Designing a minibinder against ribosomal protein bL12

An arginine projects from a helical patch of the bacterial large ribosomal subunit protein bL12, among leucines, an isoleucine and several lysines. An 85-residue minibinder covers this patch with its second and third helices. All structures and effects on binding reported here are computational predictions, not experimental measurements.

Target sequence: MTTESLETLVEKLSNLTVLELSQLKKLLEEKWDVTASAPVVAVAAGGGGEAPVAAEPTEFAVTLEDVPADKKIGVLKVVREVTGLALKEAKEMTEGLPKTVKEKTSKSDAEDTVKKLQDAGAKASFKGL

Starting binder sequence: SPLLARLLRELQEIMADPGRSVAEKLDALVEYEQLLIAEIERIGVLSPEDQAIVEEANRVIAESLDRLIRRQEEEGRARRRHHHQ

The predicted pose of the binder on its target:
């Protein structure tokens, strides 16, 4: 427990507008949704053996390996969808392969992203960081 | 913004042109979106009218991509059938 960090955080929260607090709340809910939806008592009482200190990676990178020429536009659309990039950047990503599409994401998102890319006809992979 | 409305009209004309290839239309979509982004950034705070134009532009871009994907796949299938003959 770091007392300096907590006091700094309280000061910053006191200076936020209502809109900024709402945005912070949404970001926290997205990040903590799995852990926040699990009751603290159930985790402690259930002997939740899934300790977070397990060596398994928690962040993943997704790499686009190869794109067939006749599937380029379909893969481009998937890249734009999963990254939020503009068409120009998404198109360039499909041309200078291999390229990292996502650098830090969850395992489930990495799996979904690779599946979407593969369904569009690309070769893609993910790895733990 | 008169520029946003003109950009949308020009995109629609390019996408409707039967004389342009899939590659040419994709390049036009990329250029159009870059111009759209630049104009949104220049305006900063969009009026409700400009927001409606931007929403329509995004819808047209998405539909145009879907059409180009289908054309690319159809041209690939037709090339394979022609080669098979």
């Amino acid at each position: 427990m770091t007392t300096e960090s907590l006091e700094t955080l309280v000061e910053k929260l006191s200076n936020l507008t209502v809109l900024e607090l709402s945005q912070l709340k949404k970001l926290l809910e997205e990040k903590w949704d799995v852990t926040a939806s699990a009751p603290v008592v159930a985790v402690a009482a259930g002997g939740g053996g899934e300790a977070p200190v397990a060596a398994e990676p928690t962040e993943f990178a997704v790499t686009l390996e190869d794109v067939p020429a006749d599937k380029k536009i379909g893969v481009l659309k998937v890249v734009r969808e999963v990254t939020g990039l503009a068409l120009k950047e998404a198109k360039e990503m499909t041309e200078g392969l291999p390229k990292t599409v996502k650098e830090k994401t969850s395992k489930s998102d990495a799996e979904d992203t690779v599946k979407k890319l593969q369904d569009a006809g690309a070769k893609a992979s993910f790895k733990g960081l | 913004s008169p520029l946003l409305a003109r950009l949308l009209r020009e995109l629609q004309e390019i996408m409707a042109d039967p004389g342009r290839s899939v590659a040419e239309k994709l390049d036009a979509l990329v250029e159009y979106e870059q111009l759209l982004i630049a104009e949104i950034e220049r305006i900063g705070v969009l009026s409700p009218e400009d927001q409606a134009i931007v929403e329509e532009a995004n819808r047209v871009i998405a539909e145009s991509l879907d059409r180009l994907i289908r054309r690319q796949e159809e041209e690939g299938r037709a090339r394979r059938r022609h080669h098979h003959q």

From binder helix 2, Leu26, Leu29, Val30 and Gln34 cover a surface formed by target Ile73, Leu76, Leu87, Lys88 and Lys91, while binder Glu33 pairs with the arginine, target Arg80. Binder helix 3 runs past target Lys77, Ile73 and Asp70. Each variant carries substitutions in the binder and is compared with the current lead, initially the starting design.

The variant p.Glu33Lys replaces the glutamate that forms a salt bridge with target Arg80, lies against Ala86 and Leu87, and hydrogen-bonds to the Leu87 backbone. It ranks far lower. No reliable bound arrangement emerges, probably because lysine brings a positive charge to the arginine and cannot accept the backbone hydrogen bond.

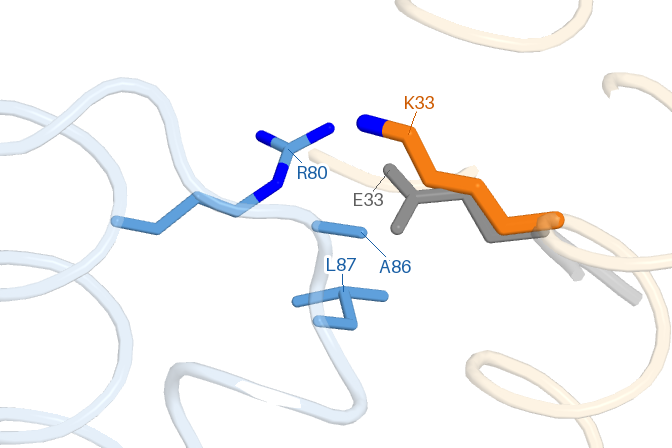
The p.Glu33Lys substitution is laid onto the earlier pose near target Arg80, Ala86 and Leu87, with the old side chain gray, the new one orange and target residues blue. Each close-up shows one of several predicted models, with close polar atoms joined by dashes; the text counts only contacts that most of the models share.

In p.Ile61Phe/p.Gln72Glu, the original isoleucine only grazes target Arg80 and Leu87, while the glutamine touches target Asp70 and Ile73 and hydrogen-bonds to the backbone of Ala69 and Ile73. The pair scores below the current lead. Binder Phe61 rests on target Leu87, and binder Ile37 gains target Leu19. Binder Glu72 bonds to the target backbone at Lys72 and Ile73 but not Ala69. Losing the amide's hydrogen-bond donor may be the cost, though neither substitution is tested alone.

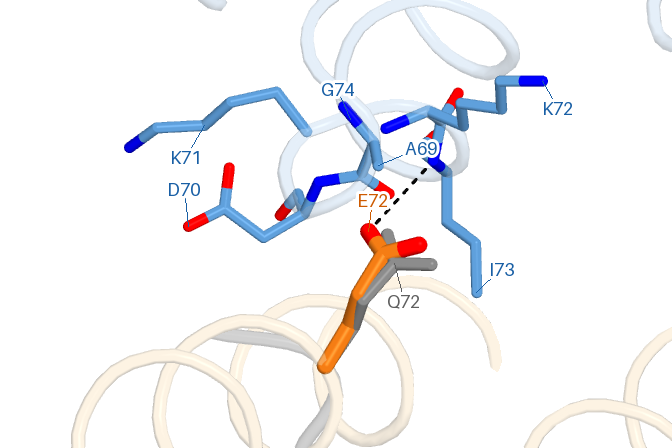
The p.Gln72Glu substitution is shown beside target Ala69 through Gly74.

With p.Val30Tyr, an aromatic ring replaces a valine lying against target Leu87 and Lys88. The calculation disfavors the change. The tyrosine reaches target Leu76, Leu87 and Lys91, but binder Leu26 loses its own contacts with target Leu76 and Lys91. The ring seems to gain surface at its neighbor's expense.

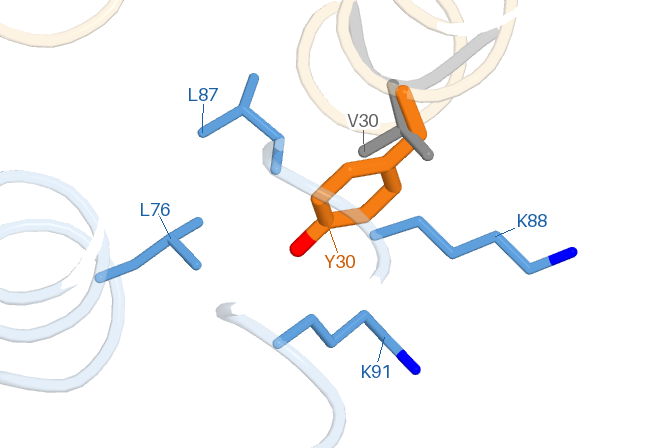
Target Leu76, Leu87, Lys88 and Lys91 surround p.Val30Tyr.

Binder Asp27, changed in p.Asp27Trp, makes only glancing contact with target Lys91. This variant comes out ahead in the prediction and becomes the current lead. The tryptophan lies against target Leu19 and Gln23, outside the main patch, so its broad ring plausibly buries new surface while giving up little.

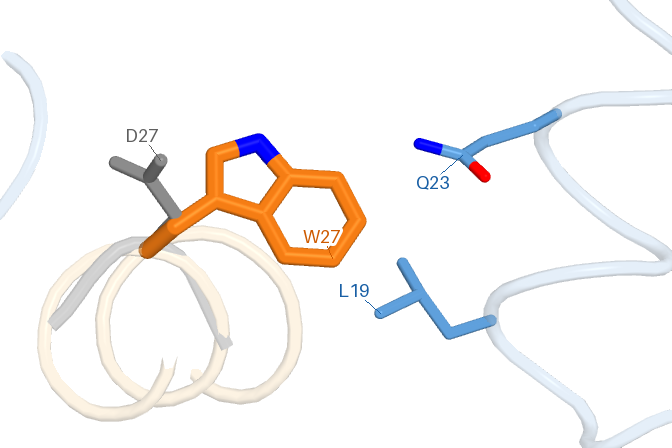
The p.Asp27Trp substitution appears with target Leu19 and Gln23.

Next, p.Glu10Leu/p.Val30Ser alters a helix 1 glutamate that touches target Thr17 and bonds to the Val18 backbone, along with the valine on target Leu87 and Lys88. It ranks much lower. The leucine finds no stable partner, the serine scarcely reaches the valine's partners, and the binder shifts, separating its Leu26 from target Lys91. Either the lost hydrogen bond or the thinner nonpolar packing could be responsible.

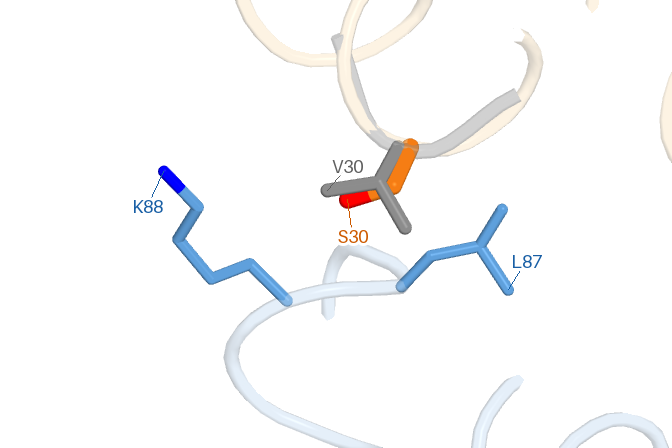
Target Leu87 and Lys88 are drawn with p.Val30Ser.

The substitution p.Glu73Tyr exchanges a glutamate that forms a salt bridge with target Lys71. The result scores far below the current lead. Tyrosine makes no lasting contact, the binder moves, and its Gln72 loses the backbone bonds to target Lys72 and Ile73. The charge pair may therefore help hold this part of helix 3 in register.

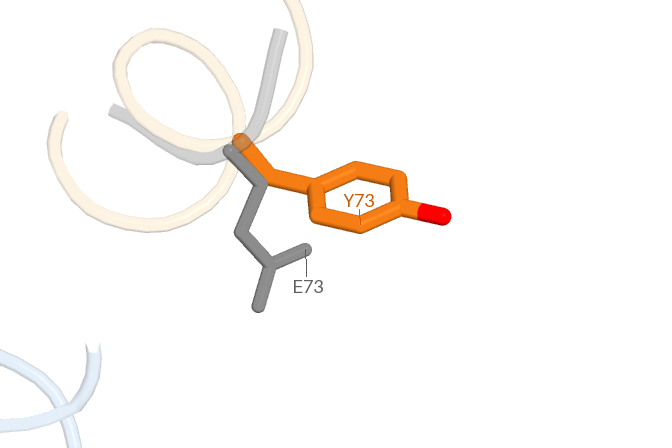
The p.Glu73Tyr substitution is shown with no target residue near enough to draw.

In p.Val30Met, the valine on target Leu87 and Lys88 gives way to a longer, flexible side chain. The variant comes out behind in the prediction. Methionine keeps both partners and adds target Lys91, but the binder shifts, its Leu26 loses that same lysine, and its Gln72 loses some backbone bonding. As with tyrosine, extra reach here appears to disturb existing contacts.

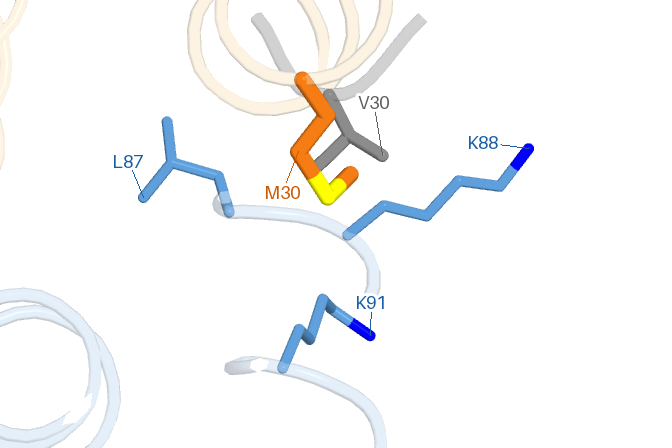
The p.Val30Met substitution is seen against target Leu87, Lys88 and Lys91.

On helix 1, p.Arg6Met replaces an arginine that hydrogen-bonds to the backbone of target Leu16 and leans on Val18. It is strongly disfavored by the calculation. Methionine holds no steady contact, and the binder settles differently. The side chain is long but has no hydrogen-bond donor, which suggests that this polar contact matters even away from the main patch.

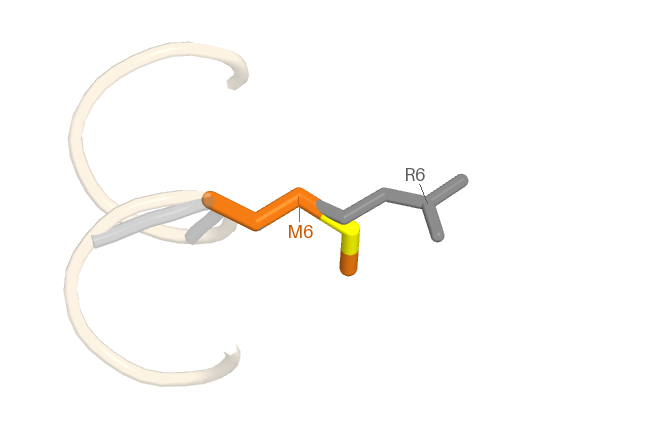
The p.Arg6Met substitution appears with no target residue in drawing range.

The variant p.Gln72Lys changes the glutamine that, in the current lead, bonds to the backbone of target Ala69, Lys72 and Ile73 and touches Asp70. It ranks far lower, and the model cannot place the binder with confidence. An amide both donates and accepts hydrogen bonds, whereas lysine only donates, so it probably cannot satisfy the same stretch of backbone.

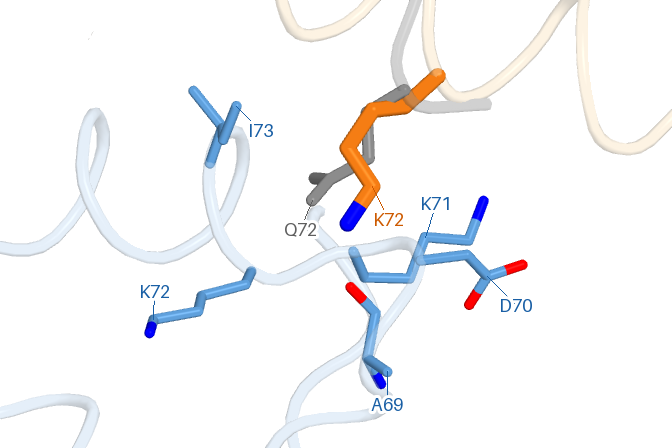
The p.Gln72Lys substitution is laid onto the earlier pose beside target Ala69 through Ile73.

In p.Glu33Pro/p.Gln72Ile, the glutamate paired with target Arg80 and the glutamine bonded to the target backbone change together. This variant scores far below the current lead and has no dependable docked structure. Neither new side chain can hydrogen-bond, and proline may also distort helix 2, but their shares of the effect cannot be separated.

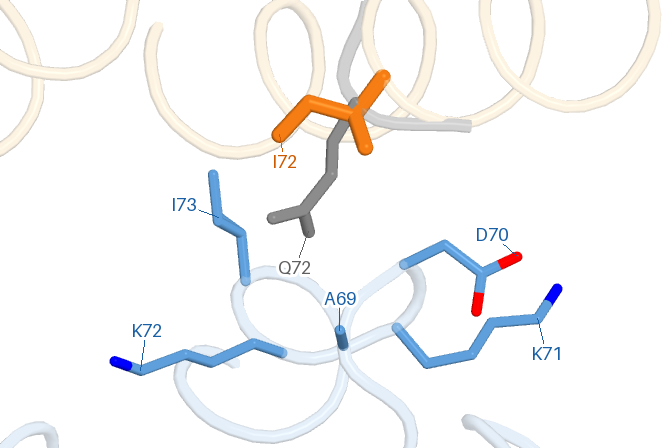
Target Ala69 through Ile73 are drawn with p.Gln72Ile, placed on the earlier pose.

The pair p.Arg59Glu/p.Ile69Lys replaces an arginine with no regular target partner and an isoleucine resting on target Ile73, Gly74 and Lys77. It comes out far behind in the prediction. The new lysine keeps target Ile73 and Gly74 but not Lys77, and in the shifted complex binder Leu26 leaves target Ile73. Repulsion from target Lys77 is a reasonable explanation, although the charge reversal at binder position 59 may contribute.

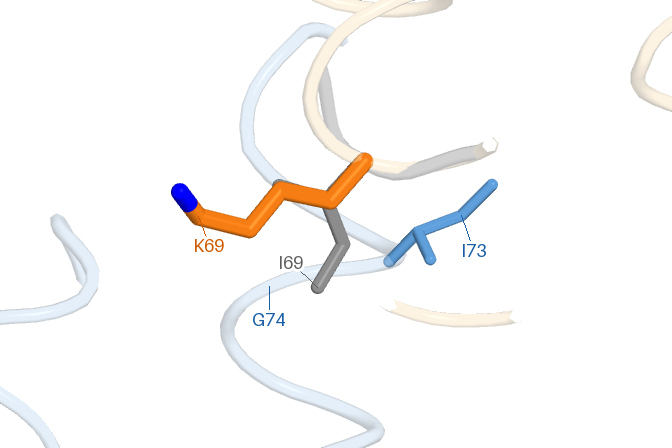
The p.Ile69Lys substitution is shown with target Ile73 and Gly74.

With p.Leu65Ser/p.Arg80Tyr, the changes fall on a leucine touching target Leu87 and on the binder's own Arg80, which forms a salt bridge with target Asp70. The calculation heavily disfavors the combination. There is no trustworthy complex to inspect, but the loss of nonpolar packing, of the charge pair, or of both could account for it.

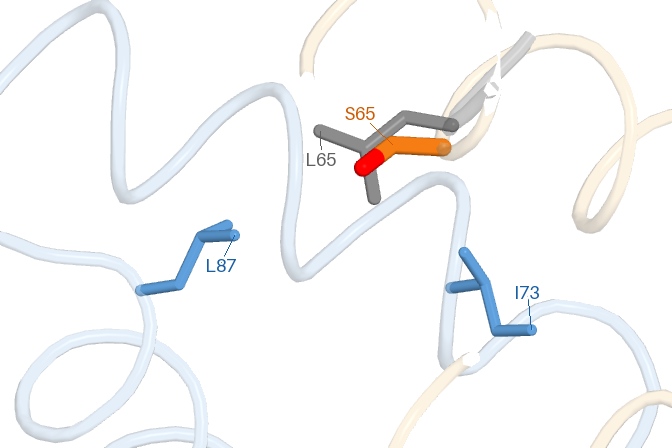
The p.Leu65Ser substitution is set on the earlier pose near target Ile73 and Leu87.

The variant p.Gln34Tyr/p.Gln72Trp puts aromatic rings in place of one glutamine lying on target Lys88 and another bonded to the backbone around target Ile73. It ranks much lower, and its placement is uncertain. Tryptophan cannot reproduce the amide's bonding pattern, in keeping with the other changes at binder position 72, but an effect of the tyrosine cannot be excluded.

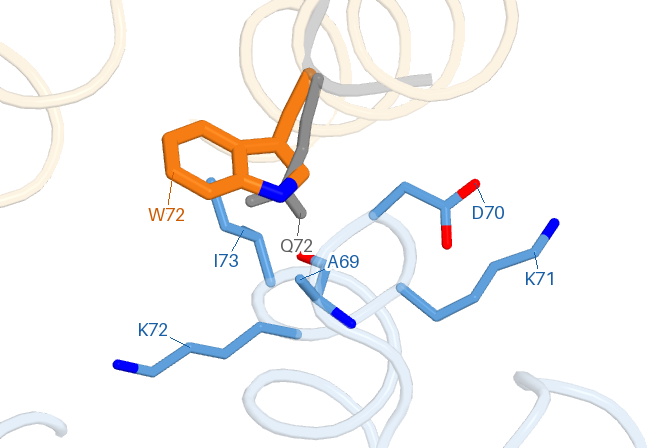
The p.Gln72Trp substitution is overlaid on the earlier pose with target Ala69 through Ile73.

In p.Trp27Thr/p.Val30Asn, small polar residues replace the tryptophan on target Leu19 and Gln23 and the valine on target Leu87 and Lys88. The variant scores far below the current lead. No convincing bound model results, perhaps because helix 2 gives up nonpolar surface in both places at once.

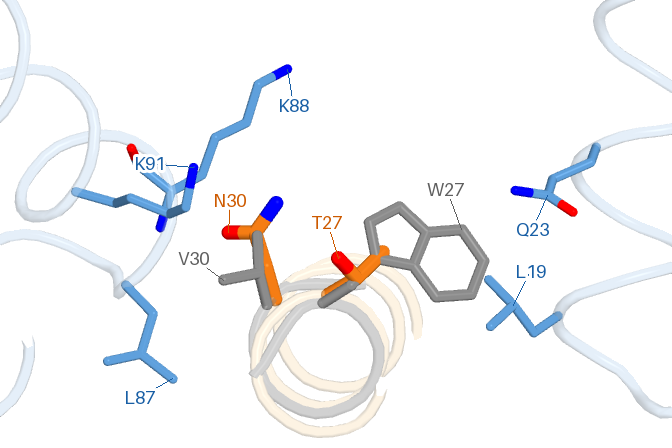
Both p.Trp27Thr and p.Val30Asn are laid onto the earlier pose with target Leu19, Gln23, Leu87, Lys88 and Lys91.

The pair p.Ala62Asn/p.Ile69Ala replaces an alanine with no consistent partner on the target and the isoleucine on target Ile73, Gly74 and Lys77. It ranks higher and becomes the current lead, with binder Trp27 retained. The asparagine hydrogen-bonds to target Arg80, the new alanine still touches target Ile73, and binder Leu65 now reaches target Lys77. The gain may come from the added bond, from the room left by the smaller side chain, or from both.

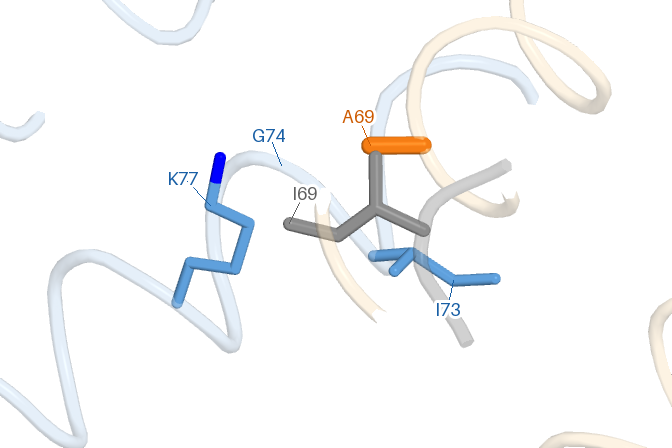
Target Ile73, Gly74 and Lys77 are drawn around p.Ile69Ala.

In p.Ala69Ile/p.Gln72Glu, the binder alanine on target Ile73 reverts to isoleucine, and the backbone-bonding glutamine becomes an acid. The variant comes out behind in the prediction. Isoleucine touches target Ile73 and Gly74, while glutamate bonds to the backbone of target Lys72 and Ile73 and again misses target Ala69. This repeated loss points toward the missing amide donor, although the reversion may also count.

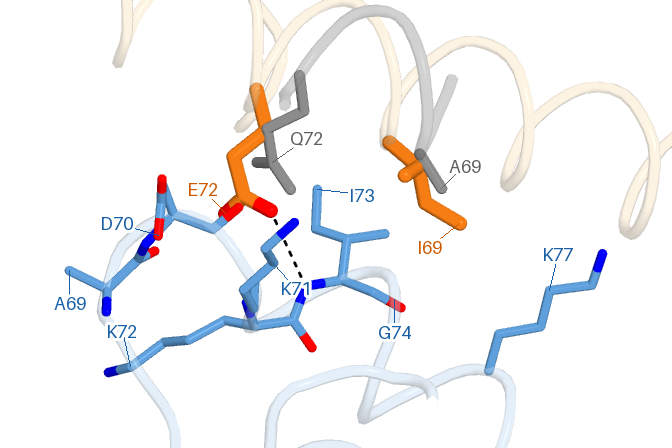
The pair p.Ala69Ile/p.Gln72Glu appears with target Ala69 through Gly74 and Lys77.

The substitution p.Glu55Arg reverses the charge of a residue that has no persistent contact with the target. It ranks about level with the current lead and is not kept. Arginine finds no partner either, so charge at this position seems to matter little.

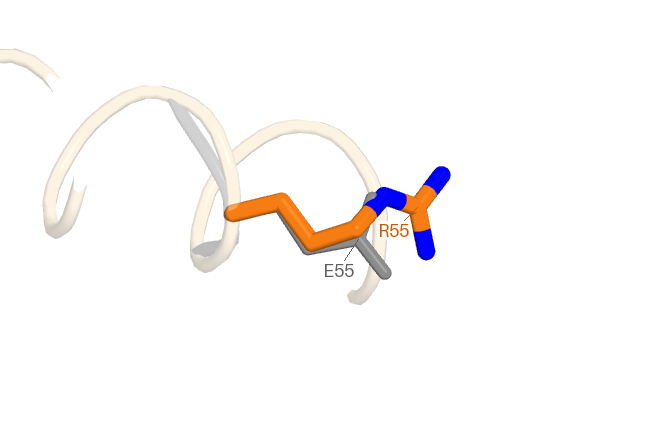
The p.Glu55Arg substitution is pictured with no target residue close enough to include.

Binder Leu36, changed in p.Leu36Phe, also lacks a stable target contact. The prediction is essentially unchanged, and the current lead stays. The binder shifts and the ring just brushes target Leu19, probably burying too little surface to matter.

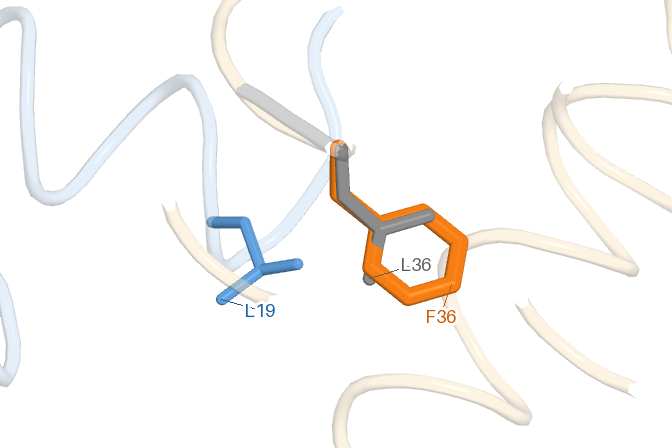
Target Leu19 is drawn beside p.Leu36Phe.

The variant p.Ala69Leu/p.Gly76Lys enlarges the alanine on target Ile73 and a glycine that scarcely meets target Asp70. It is strongly disfavored by the calculation and yields no reliable complex. Leucine may fit poorly where alanine and the differently branched isoleucine are accommodated, or lysine may crowd the target loop, but there are no contacts to decide the matter.

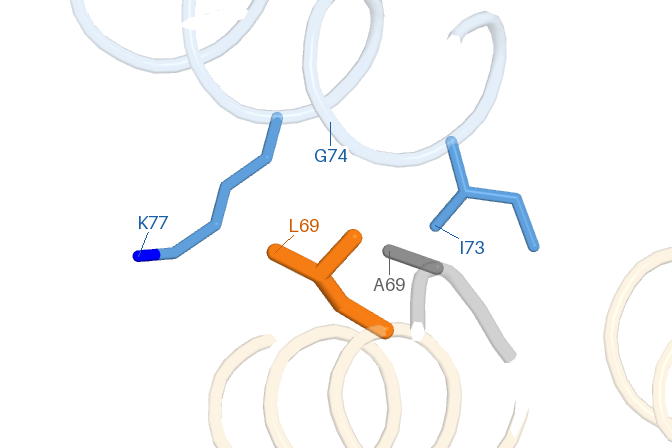
The p.Ala69Leu substitution is shown with target Ile73, Gly74 and Lys77.

The best design of the series is therefore p.Asp27Trp/p.Ala62Asn/p.Ile69Ala. It ranks far higher than the start, and its interface is predicted with confidence.

Final binder sequence: SPLLARLLRELQEIMADPGRSVAEKLWALVEYEQLLIAEIERIGVLSPEDQAIVEEANRVINESLDRLARRQEEEGRARRRHHHQ

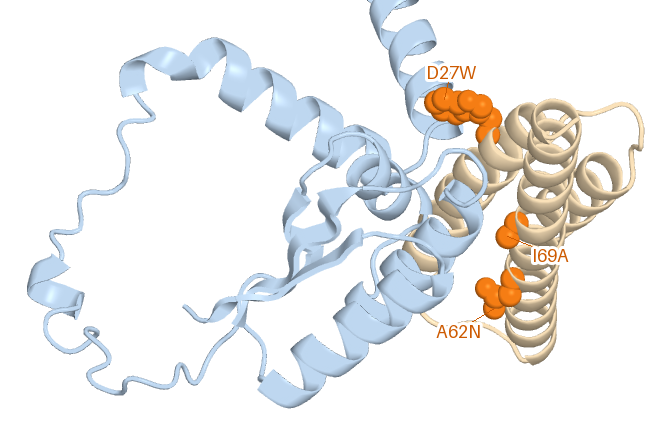
The whole final complex is shown with the target pale blue, the binder pale orange and the side chains that differ from the start as orange spheres.

Against this target, the predictions favor precise polar contacts around a modest nonpolar center. The clearest preferences are a glutamate at binder position 33 for target Arg80 and the Leu87 backbone, a glutamine at 72 for the target backbone at Ala69, Lys72 and Ile73, a glutamate at 73 for target Lys71, and an arginine at 6 for the backbone of target Leu16. Binder Asp66 and Arg80 add salt bridges to target Lys77 and Asp70, and binder Leu26, Leu65 and Leu68 cover target Ile73 and Leu87, though none of these is tested alone.

The calculation also favors a compact valine at binder position 30, and asparagine at 62 together with alanine at 69. Tryptophan is favored at 27, although its contacts with target Leu19 and Gln23 are not among those seen in the final model. The changes to avoid, on these predictions, are larger side chains at binder position 30, lysine at 33 or 72, and the loss of the charged contacts at 6 and 73. Polar residues at 30 or 65, and lysine or leucine at 69, are also suspect, but only on the evidence of paired substitutions.